# Reading a nanobody interface, edit by edit

The target is 2-oxo-4-hydroxy-4-carboxy-5-ureidoimidazoline decarboxylase from a commelinid plant. The site is a largely helical surface where hydrophobic side chains lie beside a short loop.

Target sequence: MATLTVEDVLRVNGSRRFAVALAAASPFGSLADALLAARRIWRNEVDVPGWLEAFAANPPIGTTSLSISKWSKEEQSVARSTATHSTAQDLSEWNAKYRDKFGFVFLICATGRTAPEVLAELKRRYANTMIVELEIAAEEELKITELRLAKLFSPETAAPRL

Starting nanobody (VHH) sequence: QVQLVESGGGSVQAGGSLRLSCAASGSTSSLKIMGWFRQAPGKEREGVAALYPNFGLAYYANSVKGRFTVSLDNAKNTVYLQMNSLKPEDTALYYCAAAKNLGYQPLDPSYYDYWGQGTQVTVSA

Computed backbone of the complex, before any changes:
Amino acid sequence: MATLTVEDVLRVNGSRRFAVALAAASPFGSLADALLAARRIWRNEVDVPGWLEAFAANPPIGTTSLSISKWSKEEQSVARSTATHSTAQDLSEWNAKYRDKFGFVFLICATGRTAPEVLAELKRRYANTMIVELEIAAEEELKITELRLAKLFSPETAAPRL
Amino acid sequence: QVQLVESGGGSVQAGGSLRLSCAASGSTSSLKIMGWFRQAPGKEREGVAALYPNFGLAYYANSVKGRFTVSLDNAKNTVYLQMNSLKPEDTALYYCAAAKNLGYQPLDPSYYDYWGQGTQVTVSA
Repeated sequence: MATLTVEDVLRVNGSRRFAVALAAASPFGSLADALLAARRIWRNEVDVPGWLEAFAANPPIGTTSLSISKWSKEEQSVARSTATHSTAQDLSEWNAKYRDKFGFVFLICATGRTAPEVLAELKRRYANTMIVELEIAAEEELKITELRLAKLFSPETAAPRL
Repeated sequence: QVQLVESGGGSVQAGGSLRLSCAASGSTSSLKIMGWFRQAPGKEREGVAALYPNFGLAYYANSVKGRFTVSLDNAKNTVYLQMNSLKPEDTALYYCAAAKNLGYQPLDPSYYDYWGQGTQVTVSA
């Protein structure tokens, strides 16, 4: 059984609304049980401000900030290694355009995606309406959360102990 | 630049109703969130209601749920606060506020960039 604190969950998802709910649903008997609870809570119990809070905790794809977490670096590793100078510049410019239009950072679960693939998706999604894009961003945040929950349950991390 | 001008305040007896208006002017198409705040003498400014215009979502303080309604008239760039079943504890200076960035604590005044000058609401017993 894994008991999660609010702080444990905040390492996985930056929404306090989500973190309080998932911690309250613990302990979990397995990663699979935690993932089921996380999906239900995220989709059905977290409101839009809670989604926006989580979005705000993610760095833009390709950011060079020294404060970017180890997990964020791993998730973006293929995109970072495949970026040319011009692709990195385009990502920066389109991230800014996206943020200006939608009011939140461009969110994509970047694991295994190249920089050109991320850029193409960013350009495609830029054409969406506000509400369609909000829902897509929320689902991408859930994918990121699931990956990070798996890391949190890994024996080689500072995962909660039963 | 955004300017916000509140109106519709006044005095009313407990149980009565008032409708506050907030006319927005300037670069209003970029506003992502709009809200109503209030400040009673000797108290901190507190969130009352907020609206995400592009999502059609409204949020309310627990103390006003079921009594107050926030709405937007896009054609007039005007946000309204319909206040029903007013209580003496609703007496305060009411402010309209707005921001160009989405806030994730919609009733927290620190997320708002533009403020009106306020309109007084006084509810007598």

All structures and binding outcomes here are predicted by computer, not measured in a laboratory. Residues are numbered sequentially along each chain, not by an antibody scheme.

The binder starts by using mainly two loops. In CDR2, Y52, N54, F55, L57 and Y59 together cover target V48, P49, L52, M130, I131 and L134. In CDR3, L102, Y104 and P106 cover target P49, L52, E53, A56, G103 and F104.

Every edit changes the binder, and each trial is compared with the parent, the best design so far.

## Trial 1

What happens when K32L removes a positive charge from CDR1 and Y59D adds a negative one to CDR2?

Result: The variant scores far below the parent and cannot be reliably placed on the target. In the parent, binder Y59 rests against target P49, while K32 grazes the target stretch from D100 to G103. Aspartate is probably a poor substitute for a ring lying against proline, although either edit could be responsible.

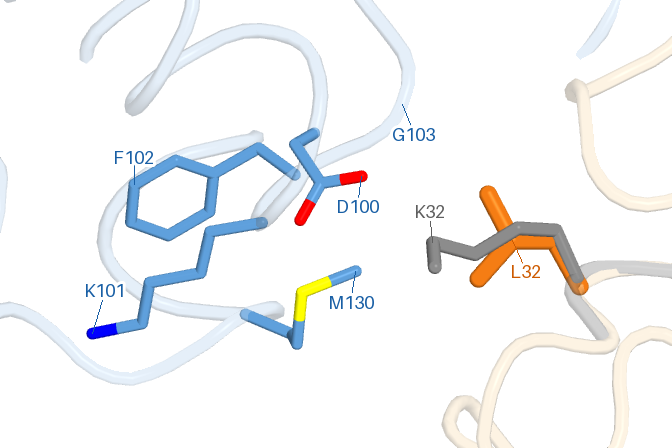
K32L overlaid on the parent's pose near target D100, F102 and M130, with the old side chain gray, the new one orange and target residues blue. Here and below, any dashes link polar atoms that lie close in one sampled model; a bond that most other predictions lack is treated as absent in the text.

## Trial 2

How does CDR2 respond to N54H and F55Y, which introduce an imidazole ring and a hydroxyl?

Result: This pair scores above the parent, and both edits carry forward. Binder H54 keeps the contact with target M130, and Y55 covers target V48, M130, I131 and L134 as phenylalanine did. Binder K32 now reaches M130 too. Fuller packing around that methionine may explain the gain, but neither edit can be credited alone.

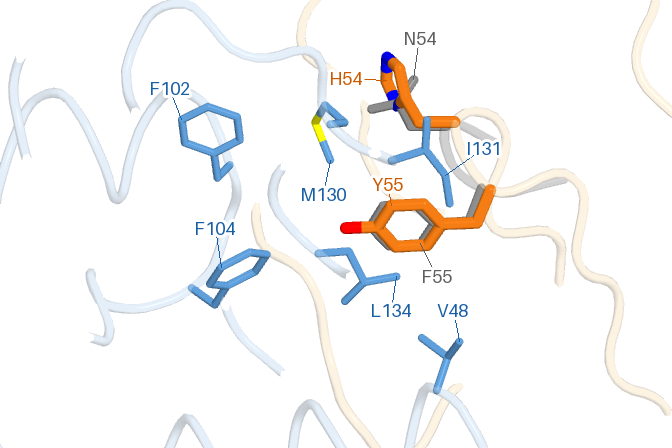
N54H and F55Y with target V48, M130, I131 and L134.

## Trial 3

In CDR3, what comes of keeping a charge with K100R while replacing a proline with P106I?

Result: The score is about level with the parent, which stays. Neither lysine nor arginine at binder position 100 holds a lasting contact. Binder I106 gives up the proline's contact with target P49, suggesting that this contact is dispensable in this setting.

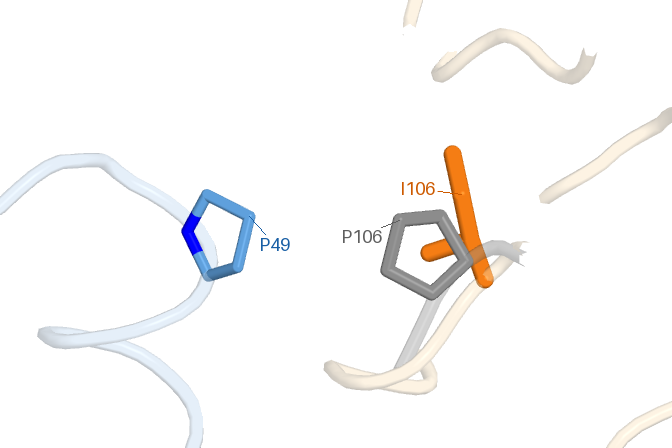
P106I beside target P49.

## Trial 4

What if P106I comes instead with G103L, which gives a CDR3 glycine a side chain?

Result: The combination scores far below the parent. Binder position 103 only brushes target L52 before and after, and the contact between position 106 and target P49 becomes faint. These small changes do not explain so large a drop.

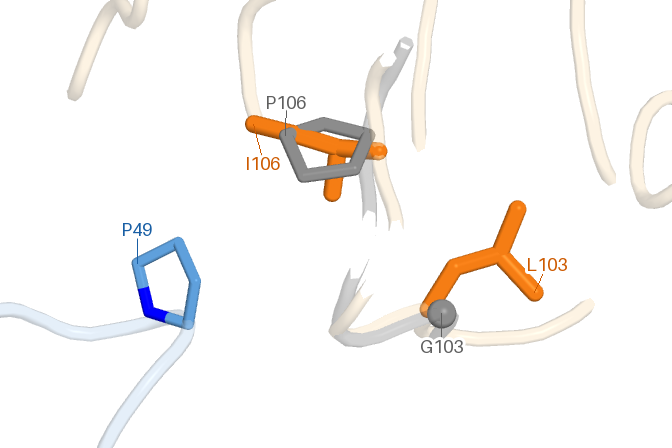
G103L and P106I with target P49.

## Trial 5

How do two aromatic exchanges fare, Y52F in CDR2 and Y104W in CDR3?

Result: They score far below the parent, leaving the complex without a dependable model. Both parent tyrosines touch target P49 and L52, and Y104 extends to target E53 and A56. The missing hydroxyl or the bulkier indole may upset the fit along this helix, so keeping a residue aromatic is no guarantee.

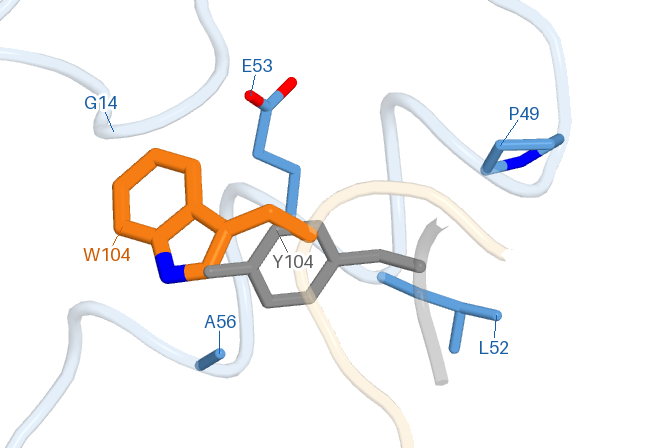
Y104W with target P49, L52, E53 and A56.

## Trial 6

What follows when L102V shortens one CDR3 residue and G103M enlarges its neighbor?

Result: The score falls far below the parent's, and the binder's placement becomes uncertain. Binder L102 had bridged target L52 and the loop residues G103 and F104, while the binder's own G103 only skimmed L52. Valine may be too short to span that gap, though the added methionine could also matter.

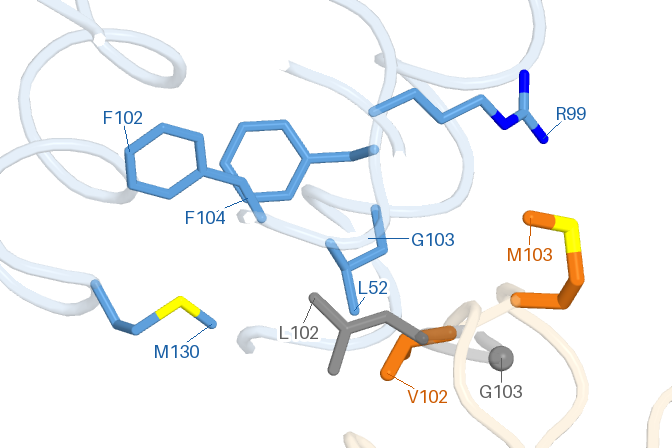
L102V and G103M with target L52, G103 and F104.

## Trial 7

What is the effect of editing all three loops with K32L, Y59M and L102Q?

Result: This design scores far below the parent, with no clear docking arrangement. Leucine cannot reproduce the hydrogen bond from binder K32 to the backbone of target D100. Methionine removes the ring against target P49, and glutamine brings a polar amide to the position facing target L52 and F104. Any of these could contribute.

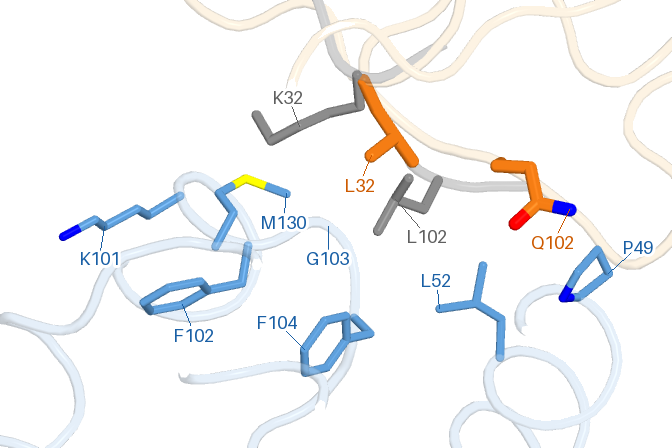
K32L and L102Q overlaid on the parent's pose near target L52, F102, G103, F104 and M130.

## Trial 8

How does the design respond when Y55R in CDR2 and Y104L in CDR3 replace two tyrosines?

Result: It scores far below the parent, and no trustworthy complex emerges. Binder Y55 had occupied the hydrophobic patch of target V48, M130, I131 and L134, where burying a charge is likely costly. Leucine at 104 offers less surface to the target helix from P49 to A56.

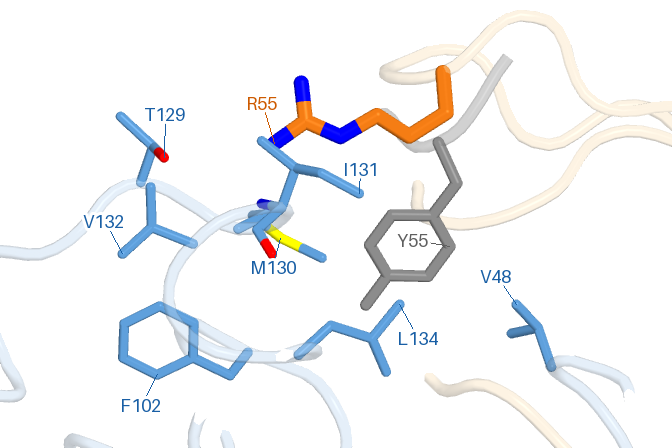
Y55R overlaid on the parent's pose among target V48, M130, I131 and L134.

## Trial 9

What do the beta-branched side chains of L102I and G103T do in CDR3?

Result: Together they score far below the parent, and the binding geometry is unresolved. Isoleucine matches leucine in size but branches nearer the backbone, which may spoil the fit against target L52, G103 and F104. Threonine could also alter the loop's shape.

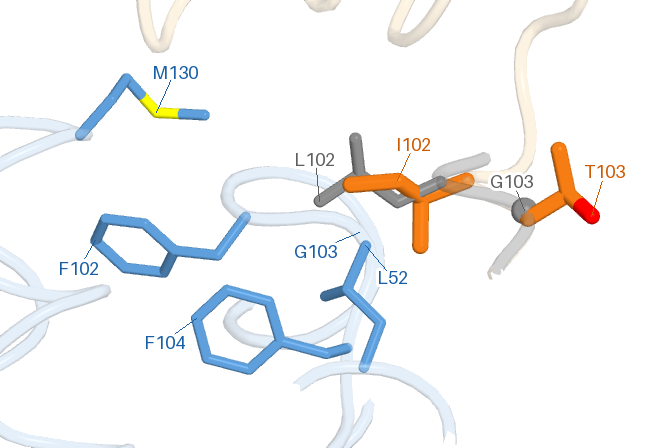
L102I and G103T with target L52, G103 and F104.

## Trial 10

Where does the design land with a smaller CDR2 residue, Y55V, and a more flexible CDR3 residue, L102M?

Result: It scores below the parent and is set aside. Binder V55 retains target I131 but loses V48, M130 and L134. Binder M102 keeps leucine's partners and adds a backbone-to-backbone hydrogen bond with target G103, which binder K32 now also contacts. Losing the ring is the likelier cause, though it is not tested alone.

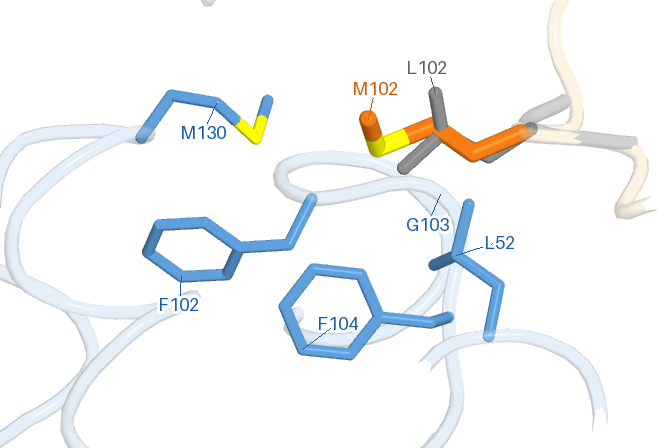
L102M with target L52, G103 and F104.

## Trial 11

What happens when G103L in CDR3 is paired with I33T, a more polar residue in CDR1?

Result: The variant scores above the parent and replaces it. Binder position 33 has no stable target contact in either form, and L103 only grazes target P49 and L52.

The main changes lie elsewhere. Binder Y55 gains a hydrogen bond to the backbone of target F102, and the backbone of binder Y104 gains one to target R17. Binder K32 and H54 lose their packing against target M130, as does L102 against target F104. The loops may have resettled, trading packing for hydrogen bonds. Given trial 4, the effect of G103L seems to depend on what accompanies it.

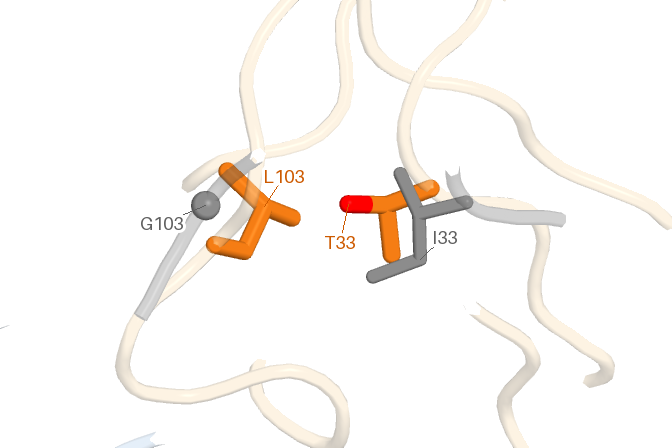
I33T and G103L, with no target residue near enough to draw.

## Trial 12

How do three CDR3 edits, K100R, L107Y and Y111N, fare together?

Result: They score above the parent, and all three are kept. None of these positions holds a persistent target contact before or after, but binder Y59 now reaches target V48 as well as P49. An indirect effect on loop shape is plausible, although the contacts do not reveal which edit matters.

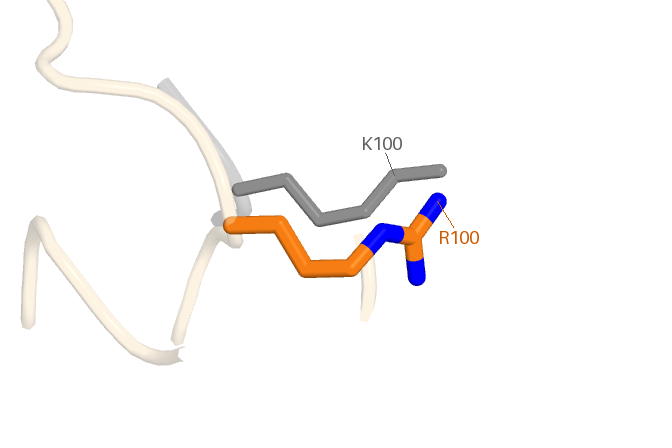
K100R, with no target residue near enough to draw.

## Trial 13

What comes of making CDR2 and CDR3 more polar with Y52H, Y59S and P106E?

Result: The design scores far below the parent and has no reliable orientation on the target. All three original residues meet target P49, and both tyrosines also cover V48. These nonpolar side chains offer no hydrogen-bond partners, so the edits probably sacrifice packing for little return.

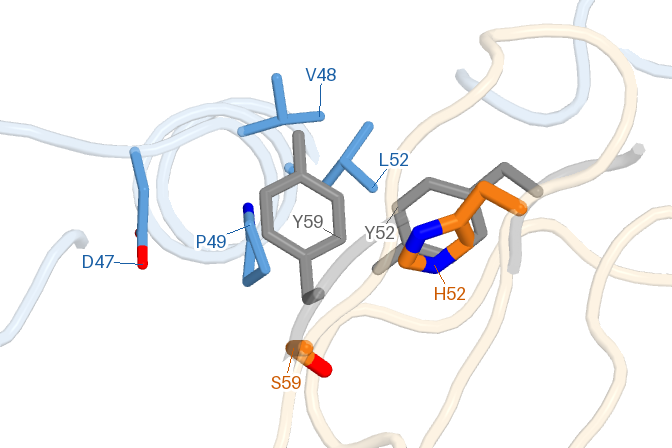
Y52H and Y59S with target D47, V48, P49 and L52.

## Trial 14

What if CDR3 takes L102I, Y104L and P106G, changing a branch point and removing two rings?

Result: The score drops far below the parent's, and the modelled complex is uncertain. In the parent, L102 meets target L52 and G103, Y104 lies along target L52, E53 and A56, and P106 touches target P49. The edits may disturb this whole strip, with glycine also loosening the loop.

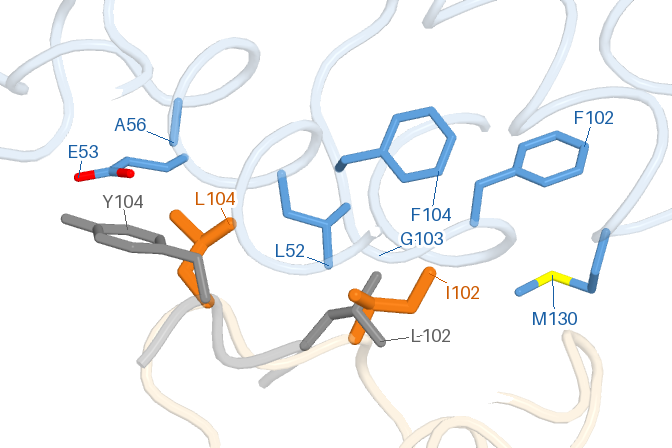
L102I and Y104L with target L52, E53, A56 and G103.

## Trial 15

How do two hydrophobic replacements for leucine perform, L57I in CDR2 and L102F in CDR3?

Result: They score far below the parent, with no convincing placement. Binder L57 had sat against target V48 and I131, and L102 against target L52 and G103. Since both replacements remain nonpolar, shape probably matters at one or both positions.

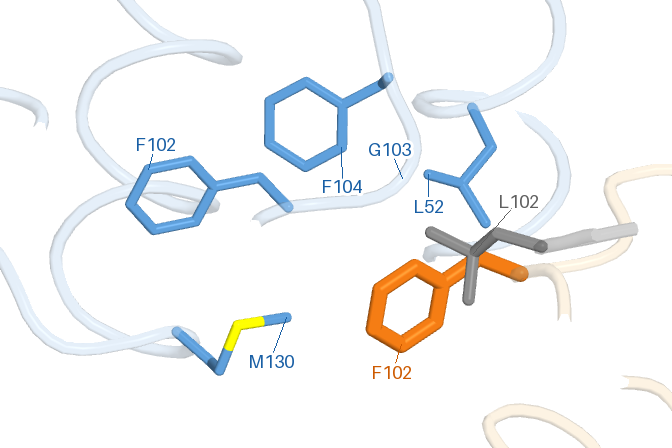
L102F with target L52, F102, G103 and F104.

## Trial 16

What happens in CDR3 when L102A trims a side chain and Y104Q swaps a ring for an amide?

Result: This pair scores far below the parent, and its interface cannot be modelled with confidence. Both original residues cover target L52. Alanine lacks leucine's reach and glutamine lacks tyrosine's broad face, so that hydrophobic surface probably loses much of its cover.

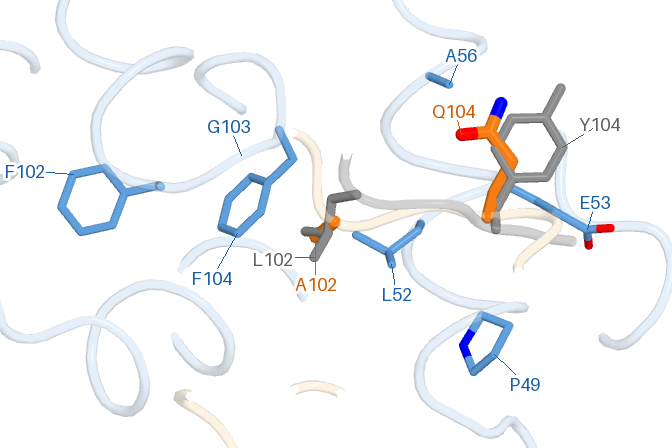
L102A and Y104Q with target L52, E53, A56 and G103.

## Trial 17

What is the effect of H54V and Y59V in CDR2, together with Y104K in CDR3?

Result: The variant scores far below the parent, with its position on the target undetermined. Binder H54 had only a glancing contact with target M130, so the rings of Y59, against target V48 and P49, and Y104, against target L52, E53 and A56, seem the greater losses. Lysine could in principle pair with E53, but nothing suggests that it compensates.

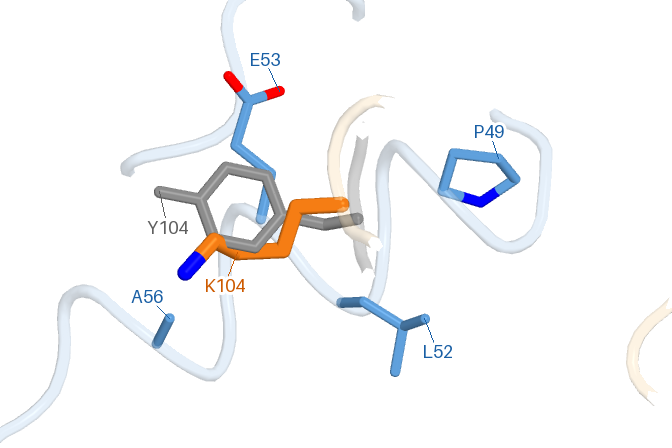
Y104K with target P49, L52, E53 and A56.

## The resulting design

The best design comes from trial 12 and carries I33T, N54H, F55Y, K100R, G103L, L107Y and Y111N. It scores far above the start, and its interface is predicted with confidence.

Final sequence: QVQLVESGGGSVQAGGSLRLSCAASGSTSSLKTMGWFRQAPGKEREGVAALYPHYGLAYYANSVKGRFTVSLDNAKNTVYLQMNSLKPEDTALYYCAAARNLLYQPYDPSNYDYWGQGTQVTVSA

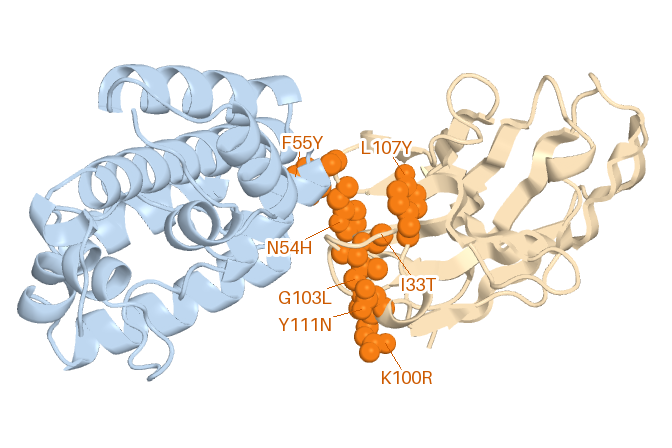
The final complex, with the target pale blue, the binder pale orange and side chains that differ from the start as orange spheres.

## What this target wants from a binder

The predictions favor aromatic and nonpolar cover for the target helix running from V48 to A56. Binder Y52 and Y59 meet V48 and P49, while Y104 lies along L52, E53 and A56. Leucines bridge to neighboring surfaces, with binder L57 joining target V48 to I131 and binder L102 joining target L52 to G103. Binder P106 also touches P49, but is replaceable in at least one combination.

At binder position 55, the favored residue is tyrosine, which covers target M130, I131 and L134 while hydrogen-bonding to the backbone of F102. Binder K32 supplies another hydrogen bond, to the backbone of target D100.

The predictions argue against shrinking the contact tyrosines, replacing them with charged residues or reshaping the contact leucines. Every variant that alters binder 59, 102 or 104 scores below its parent, although the edits always come in groups, so individual blame remains an inference. The favored designs preserve this core and vary the residues around it, including some with no direct hold on the target.